# Designing a minibinder against biotin synthase

The target is biotin synthase from *Aristophania vespae*, possibly a single domain of it.

Target sequence: MTRPLLYFAHGWSYDQSFWQPVIKNLAEFSCHYEEAGYFGASPSCKLPQSPYIAIGHSAGVMNLLKRDLSRCVGLISFNGFARFSSDISYPEGITARVLERMMTKLSQNPEDVISSFRRLCGEDPPALPAHFNQERLIAGLQHLIDEDARLSLLGWDKLLVNIVGSTDPLLPSQKGLQHPCSLQEIWQGGHLLPQTHSTRAARLIRDIANDL

Starting binder: NRLFREIMREFRESDDRDDSEDFIRYYRRLRRRLDRDNDSDNDRLFRIARDMAFIFLFGDDDDYDDFLREFR

In silico complex, binder last:
């Protein structure tokens, strides 16, 4: 019996290193990582060609939902969402005007924007990277404005596990990623559950992988 | 409501940009209070407070003034 691969997708303002606390408890798995290249690393978004479980954090879940997931056997969301920005169909979102201001400030002072955003998420003090790829960070914010994976989520027909933080400063505990067939758990924590609850997250991932 | 007025007062008192770390700490404490109260109005107050936090951290004076005018 062959274990599925694990494919990890980080959110905005982070990189593949986000997953380090989780993967140290998953050594029996072949772990693969999406990399957006926000902080100097080469970008990578090549999905595995063998069966895999996708694990997303925050915007990483929205980005995964827009991909061809034909070989994905299950999706695990930590603090994820299918849409971030507000409009008439989604008044719960953050206004695009504010996200556009973030892009302007990012071009002027990327260190300050990333520091403030990470503190808002609950990383205090933030461990800031040495290098900022402004163009890719701005493109990531543009995705947060433009993308809408709600139709992709509605069409999802495989296992979906939705882990939400009770005190997530970005997402209400009852909202963020809604699907009628999802398994949902609310954990006592914020927006960075894979880091603050890394042992629990690894155990959840292992249990799901063993049951598939 | 009273919690809304507290949020608006804290936002106005933190308008001095050198206090961004203090506002972030207040906002995180506010989120824990909203979770404990489990009030149905808390989702709307949460969204208002989140928008205020983003405007405070990342907006300009025009965004700030526009937001305040919407809550007269």
């Amino acid at each position: 019996m062959t274990r599925p691969l694990l494919y990890f997708a980080h959110g905005w303002s982070y990189d593949q290193s986000f997953w380090q606390p989780v993967i140290k408890n998953l050594a029996e798995f072949s772990c693969h990582y999406e990399e957006a290249g926000y902080f100097g690393a080469s970008p990578s978004c090549k999905l595995p060609q063998s069966p895999y479980i996708a694990i997303g954090h925050s915007a990483g879940v929205m980005n995964l939902l827009k991909r061809d997931l034909s070989r994905c056997v299950g999706l695990i969301s930590f603090n994820g969402f299918a849409r971030f920005s507000s409009d008439i169909s989604y008044p719960e979102g953050i206004t695009a005007r504010v996200l556009e201001r973030m892009m302007t400030k990012l071009s002027q002072n990327p260190e300050d924007v990333i520091s403030s955003f990470r503190r808002l998420c609950g990383e205090d003090p933030p461990a800031l990277p040495a290098h900022f790829n402004q163009e890719r960070l701005i493109a990531g914010l543009q995705h947060l404005i433009d993308e809408d994976a709600r139709l992709s989520l509605l069409g999802w027909d495989k296992l979906l596990v939705n882990i939400v933080g009770s005190t997530d400063p970005l997402l209400p505990s009852q909202k963020g990623l809604q699907h009628p067939c999802s398994l949902q758990e609310i954990w006592q924590g914020g927006h960075l559950l894979p880091q603050t609850h890394s042992t629990r997250a690894a155990r959840l991932i292992r249990d799901i992988a063993n049951d598939l | 409501n009273r919690l809304f007025r507290e949020i608006m007062r804290e936002f106005r008192e933190s308008d001095d940009r050198d206090d961004s770390e203090d506002f972030i700490r207040y906002y995180r404490r506010l989120r824990r209070r909203l979770d404990r109260d489990n009030d149905s109005d808390n989702d709307r107050l949460f969204r208002i407070a989140r928008d205020m936090a983003f405007i405070f951290l990342f907006g300009d004076d025009d965004d700030y003034d526009d937001f305040l005018r919407e809550f007269r």

Every structure and outcome described here is a computed prediction, with no laboratory measurement behind it.

## 1. Positions 28, 47, 50 and 53

The first candidate combines p.Arg28Ala, p.Arg47Thr, p.Arg50Phe and p.Ala53Pro, and ranks far worse than its parent, the starting binder. It cannot be placed reliably on the target. In the parent, Arg28 pairs with target Asp124, Arg47 rests against target Glu92, and Arg50 hydrogen-bonds to the backbone of target Glu92 and Leu170. Phenylalanine cannot make those bonds, and proline may distort the binder's third helix, but the effects cannot be separated.

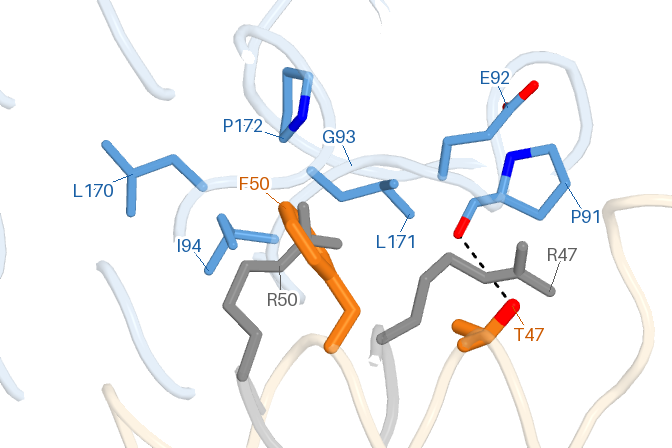
Edits p.Arg50Phe and p.Arg47Thr near target Glu92, Ile94 and Leu170, with old side chains gray, new ones orange and target residues blue. Each close-up shows one of several predicted models, with close polar atoms joined by dashes; the discussion ignores those that don't recur across predictions.

## 2. Positions 32, 43, 47 and 60

Together, p.Arg32Glu, p.Asp43Ile, p.Arg47Leu and p.Asp60Glu are expected to help, and this candidate becomes the parent. Binder positions 32 and 47 keep their target neighbours, Thr167 and Glu92, while 43 stays peripheral. Glu60 lies against target Arg101 without the former salt bridge, which binder Asp62 now supplies. Binder Phe54 loses touch with target Phe117. These modest shifts single out no edit as the cause.

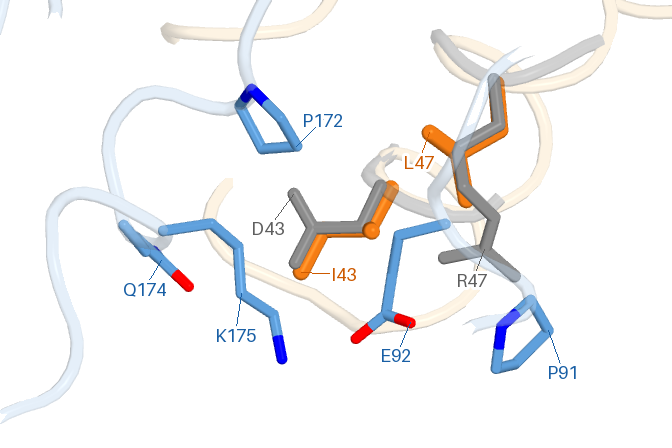
Edits p.Arg47Leu and p.Asp43Ile with target Glu92, Pro172 and Gln174.

## 3. Positions 21, 27, 31 and 58

With p.Glu21Lys, p.Tyr27Val, p.Arg31Glu and p.Phe58Leu, the design comes out far behind in the prediction. No dependable binding mode emerges. The charge reversals would put lysine beside target Arg119 and glutamate beside target Asp168, plausibly causing repulsion. Valine cannot reproduce Tyr27's hydrogen bond to the target's Pro169 backbone, and leucine may underfill Phe58's pocket, formed by target Met102, Val113, Ser116 and Phe117.

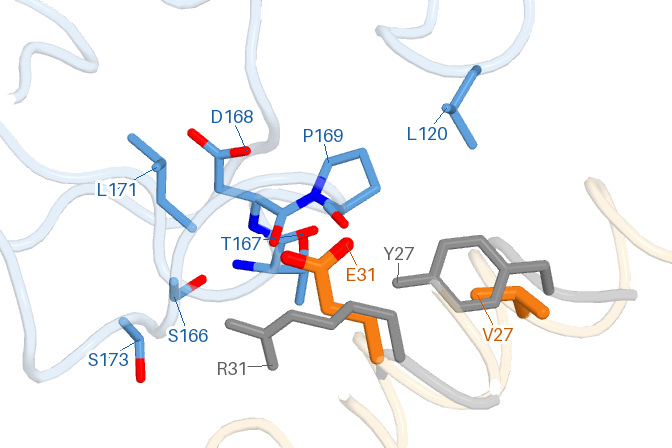
Edits p.Arg31Glu and p.Tyr27Val, overlaid on the parent's pose, near target Leu120, Asp168 and Pro169.

## 4. Positions 28, 46 and 58

The combination of p.Arg28Met, p.Phe46Arg and p.Phe58Ser is computed to be highly unfavorable. Its position on the target is uncertain. Methionine cannot retain the salt bridge to target Asp124, and polar side chains replace both phenylalanines: one that covered target Pro169, Leu171 and Pro172, and one that occupied the Met102 pocket. Lost hydrophobic contact is a likely contributor.

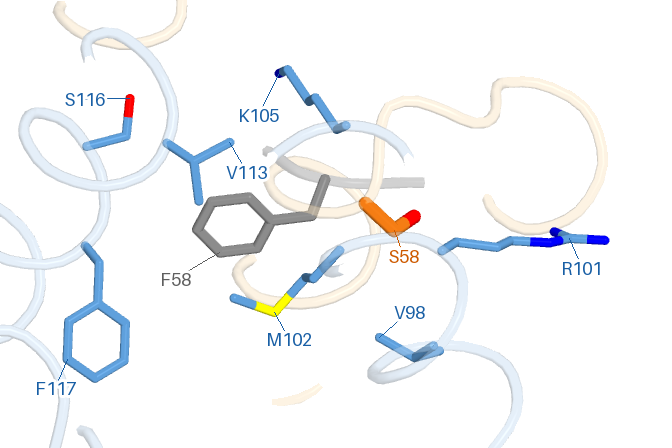
Edit p.Phe58Ser among target Met102, Val113, Ser116 and Phe117.

## 5. Position 35

On its own, p.Asp35Ala is predicted to boost binding, and it is carried forward. Asp35 touched target Ser166 and hydrogen-bonded to Ser173, whereas alanine only grazes Ser166 and Thr167. The contacts therefore do not explain the gain. One possibility is that holding a carboxylate against this target loop, which includes Asp168, costs more than the hydrogen bond returns.

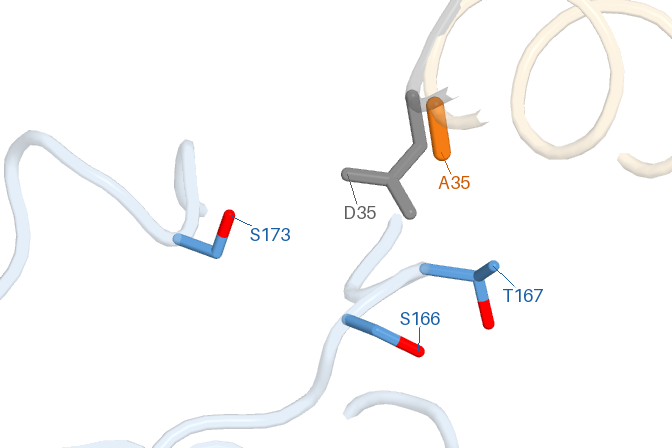
Edit p.Asp35Ala beside target Ser166, Thr167 and Ser173.

## 6. Position 31

The single edit p.Arg31Val leaves the ranking essentially unchanged, so the parent stands. Arginine hydrogen-bonded to the backbone of target Ser166, Asp168 and Leu171. Valine gives up these bonds but still meets target Thr167 and Pro169. Nonpolar contact with this loop may be enough, suggesting that a rich hydrogen-bond network need not be indispensable.

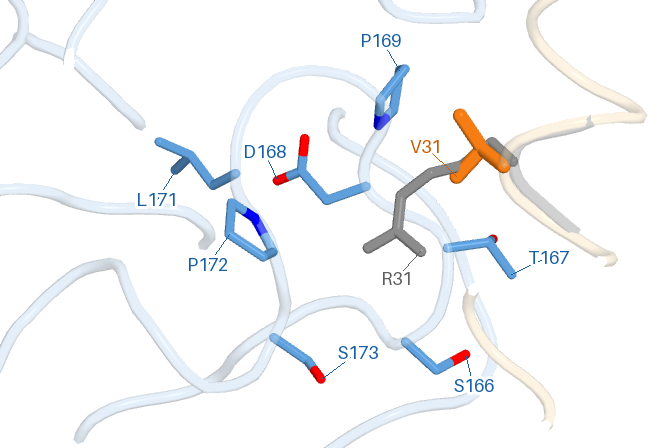
Edit p.Arg31Val against the target loop containing Thr167, Asp168 and Pro169.

## 7. Positions 21, 35 and 58

A candidate carrying p.Glu21Leu, p.Ala35Lys and p.Phe58His ranks far worse. The modelled complex is too uncertain to interpret. Leucine cannot form a salt bridge with target Arg119, lysine adds bulk and charge near target Ser166, and histidine offers the largely hydrophobic Met102 pocket a smaller, more polar ring. Any of these could contribute.

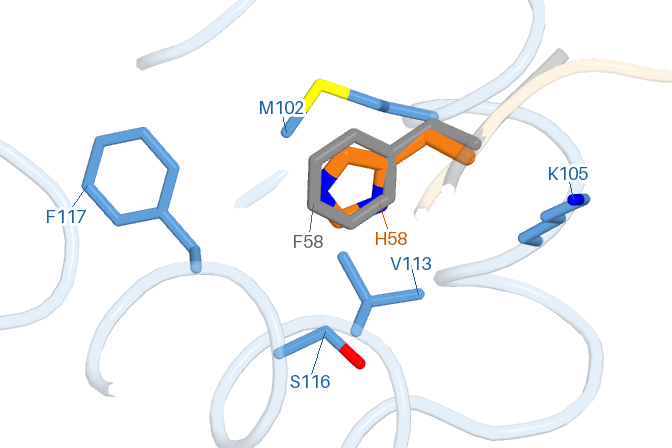
Edit p.Phe58His near target Met102, Val113 and Phe117.

## 8. Positions 27, 57 and 66

The edits p.Tyr27Arg, p.Leu57Ile and p.Asp66Asn are expected to hurt severely. Tyr27 lay against target Leu120 and Pro169, where arginine finds no lasting contact, and binder Arg31 lets go of target Thr167 and Asp168. Neutral Asn66 forfeits the salt bridge to target Arg97. Ile57 engages target Leu120 more fully, and binder Phe46 gains target Leu170, apparently without compensating.

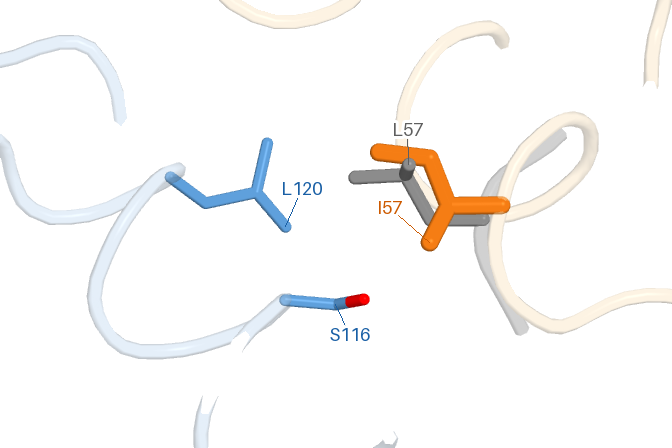
Edit p.Leu57Ile next to target Ser116 and Leu120.

## 9. Positions 21, 31, 58 and 60

Introducing p.Glu21Asp, p.Arg31Gly, p.Phe58Met and p.Glu60Trp is predicted to diminish binding sharply. Asp21 preserves the salt bridge to target Arg119, but neither Gly31 nor Trp60 holds a stable contact. Met58 reaches target Met102 and Lys105 while abandoning Val113, Ser116 and Phe117, suggesting that a flexible hydrophobic chain fills this pocket poorly. Glycine may also weaken the binder's second helix.

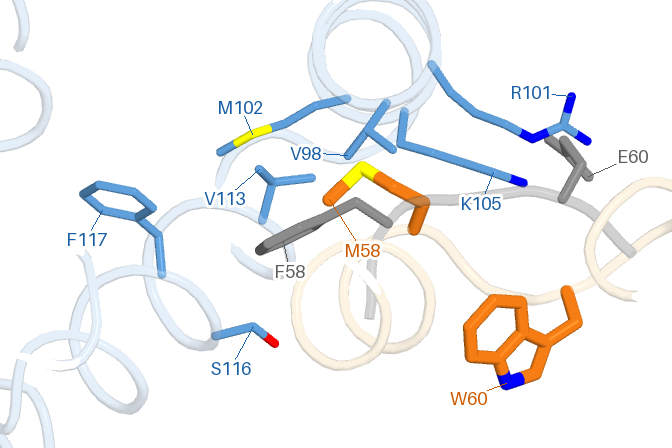
Edits p.Phe58Met and p.Glu60Trp around target Arg101, Met102, Lys105 and Phe117.

## 10. Positions 31, 55, 57 and 63

The set p.Arg31Lys, p.Ile55Ala, p.Leu57Ile and p.Asp63Tyr comes out behind in the prediction. Lys31 retains backbone hydrogen bonds to target Asp168 and Leu171, and Ile57 remains marginal. Ala55 largely withdraws from target Val98. Tyr63 spreads across target Arg97, Val98 and Arg101 but sacrifices aspartate's salt bridges to those arginines, which may prefer an opposing charge to extra surface contact.

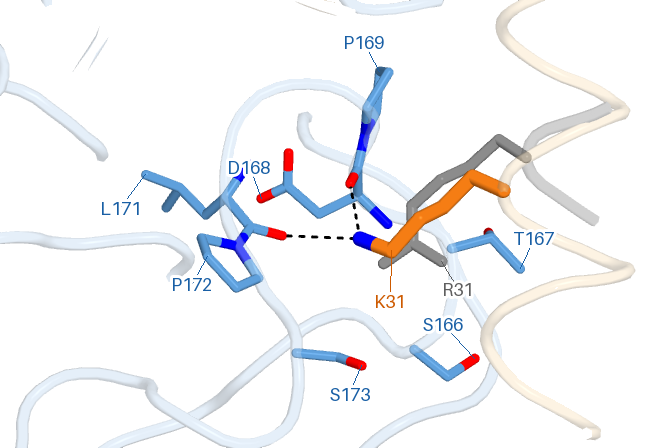
Edit p.Arg31Lys alongside target Thr167, Asp168 and Leu171.

## 11. Positions 35, 47 and 58

Combining p.Ala35Ser, p.Leu47Ile and p.Phe58Arg is computed to be strongly unfavorable. No trustworthy placement results. The first two edits are chemically mild, so suspicion falls on Arg58, which would bring a positive charge into a mostly nonpolar pocket close to target Lys105.

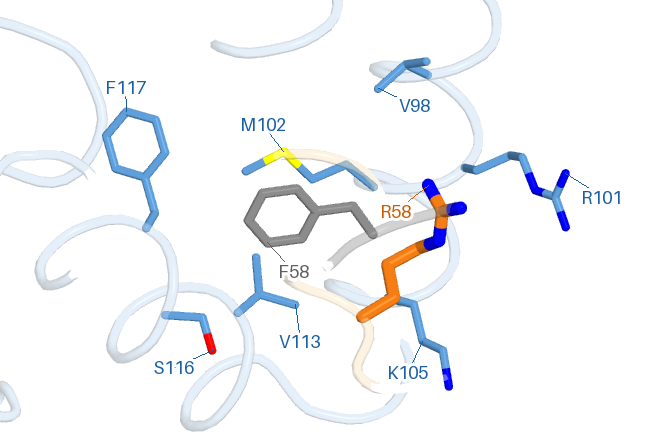
Edit p.Phe58Arg with target Met102, Lys105, Val113 and Phe117.

## 12. Positions 21, 50 and 58

With p.Glu21Trp, p.Arg50Asn and p.Phe58Tyr, the candidate ranks far below the parent. Trp21 disengages from target Arg119. Asn50 hydrogen-bonds to the target's Pro169 backbone, but loses arginine's bonds to Glu92, Gly93 and Leu170 and its contact with Ile94. Tyr58 gains hydrogen bonds to target Val113, Ser116 and Phe117, while binder Phe54 shifts from target Val98 to Leu99. Accommodating the hydroxyl may disturb the neighbouring packing, although the other losses could equally be responsible.

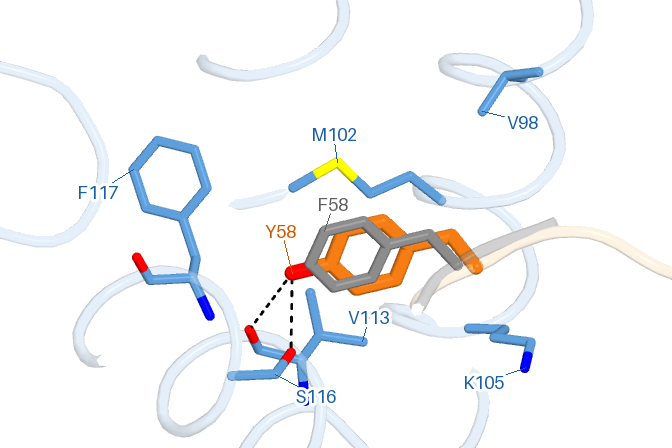
Edit p.Phe58Tyr among target Met102, Val113, Ser116 and Phe117.

## 13. Positions 21, 31 and 32

The edits p.Glu21Tyr, p.Arg31Asn and p.Glu32Arg are expected to hurt. Tyr21 stays against target Arg119 without a salt bridge. Asn31 keeps a reduced hold through target Thr167 and Pro169, and Arg32 only brushes Thr167. Since position 31 tolerated valine, the lost charge pair at 21 is a plausible cause, though it is not isolated.

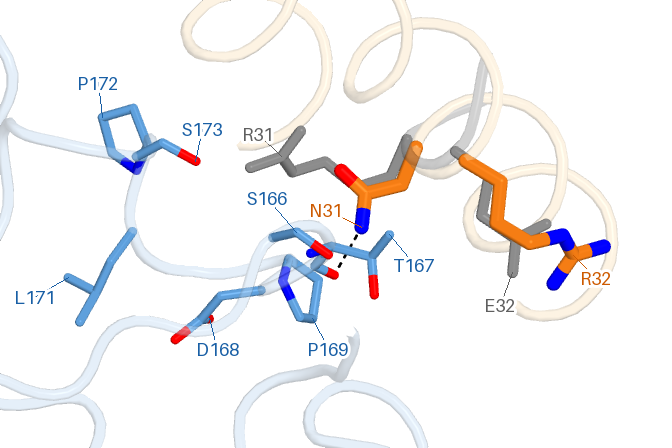
Edits p.Arg31Asn and p.Glu32Arg near target Thr167, Asp168 and Pro169.

## 14. Positions 28, 38 and 64

The candidate bearing p.Arg28His, p.Asn38Pro and p.Tyr64Lys comes out ahead in the prediction and becomes the parent. In the preceding parent, Arg28 only skimmed target Asp124. Histidine instead settles against target Leu120 and Pro169 and hydrogen-bonds to the Leu120 backbone. Neither Pro38, in a binder loop, nor Lys64 makes lasting target contact. His28 offers the most visible explanation, but the others could act through the binder's fold.

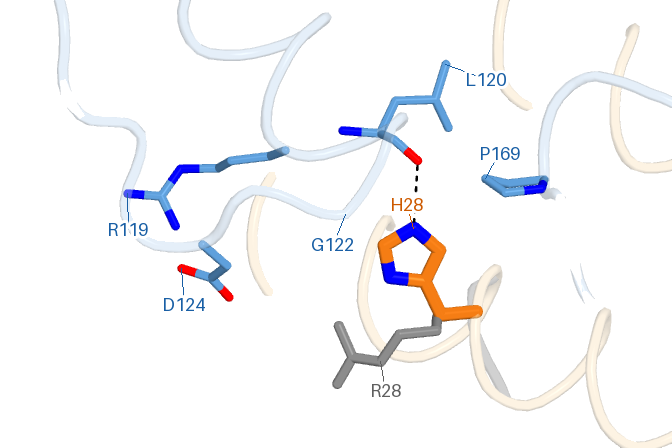
Edit p.Arg28His with target Leu120, Asp124 and Pro169.

## 15. Position 46

Alone, p.Phe46Arg is predicted to diminish binding. Phenylalanine covered target Pro169, Leu171 and Pro172, of which arginine retains only Pro172. Binder Arg31 and Glu32 also lose contact with target Thr167. The aromatic ring probably both suits this nonpolar surface and helps seat the binder against the whole loop.

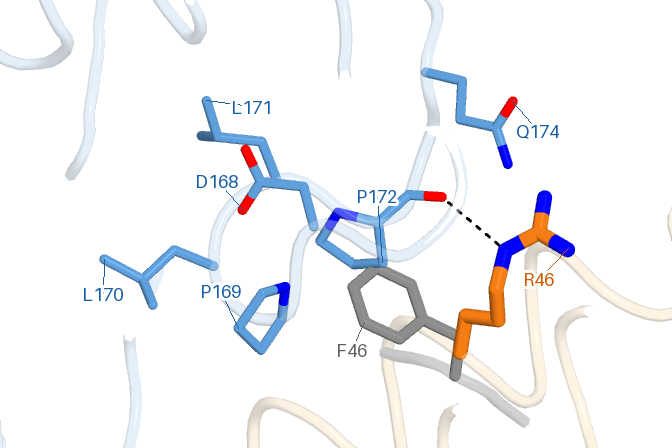
Edit p.Phe46Arg facing target Pro169, Leu171 and Pro172.

## 16. Positions 28, 31, 58 and 66

Jointly, p.His28Tyr, p.Arg31Asn, p.Phe58Ser and p.Asp66Gln rank far worse. Tyr28 keeps target Pro169 but loses Leu120, and Asn31 hydrogen-bonds to the backbone of target Thr167 and Asp168. Ser58 touches target Arg101 and Met102 while vacating the rest of the pocket, and Gln66 forms no salt bridge with target Arg97. Binder Phe46 also leaves its patch, suggesting a widely disturbed interface.

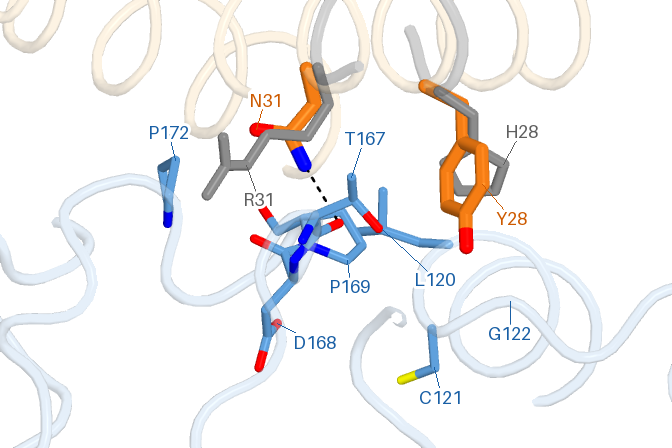
Edits p.Arg31Asn and p.His28Tyr around target Leu120, Thr167, Asp168 and Pro169.

## The resulting design

Candidate 14 is the best overall, ranking far better than the start, with a confidently predicted interface. It carries p.Arg28His, p.Arg32Glu, p.Asp35Ala, p.Asn38Pro, p.Asp43Ile, p.Arg47Leu, p.Asp60Glu and p.Tyr64Lys.

Final binder: NRLFREIMREFRESDDRDDSEDFIRYYHRLRERLARDPDSDNIRLFLIARDMAFIFLFGEDDDKDDFLREFR

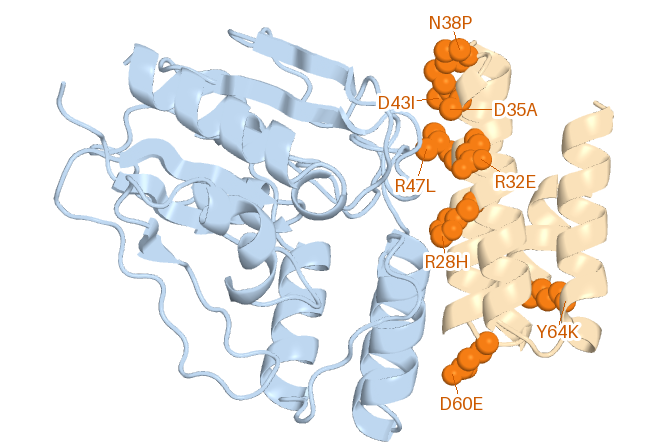
The whole final complex, with the target pale blue, the binder pale orange and side chains that differ from the start as orange spheres.

## What the target wants from a binder

The predictions favor an aromatic core. Binder Phe46 covers the target's Pro169, Leu171 and Pro172, and Phe58 fills the pocket between Met102 and Phe117. Every candidate replacing Phe58 ranks far worse, although each has other edits too. Binder Phe54, never edited, spans target Ile94, Val98, Met102, Leu120 and Leu170.

Around this core, they favor residues that combine packing with hydrogen bonds to the target backbone: binder Tyr27 and His28 near Leu120 and Pro169, and Arg50 near Glu92 and Leu170. Acidic binder residues suit the target's arginines, with Glu21 facing Arg119 and Asp62, Asp63 and Asp66 facing the Arg97 and Arg101 patch. These preferences are inferred from contacts and combined edits.

Single edits give firmer guidance: position 35 prefers alanine to aspartate, position 31 accepts valine as well as arginine, and position 46 prefers phenylalanine to arginine. Overall, the predictions argue against placing charge on the hydrophobic patches, shrinking or adding polarity to the ring at 58, and stripping acids from opposite the target's arginines.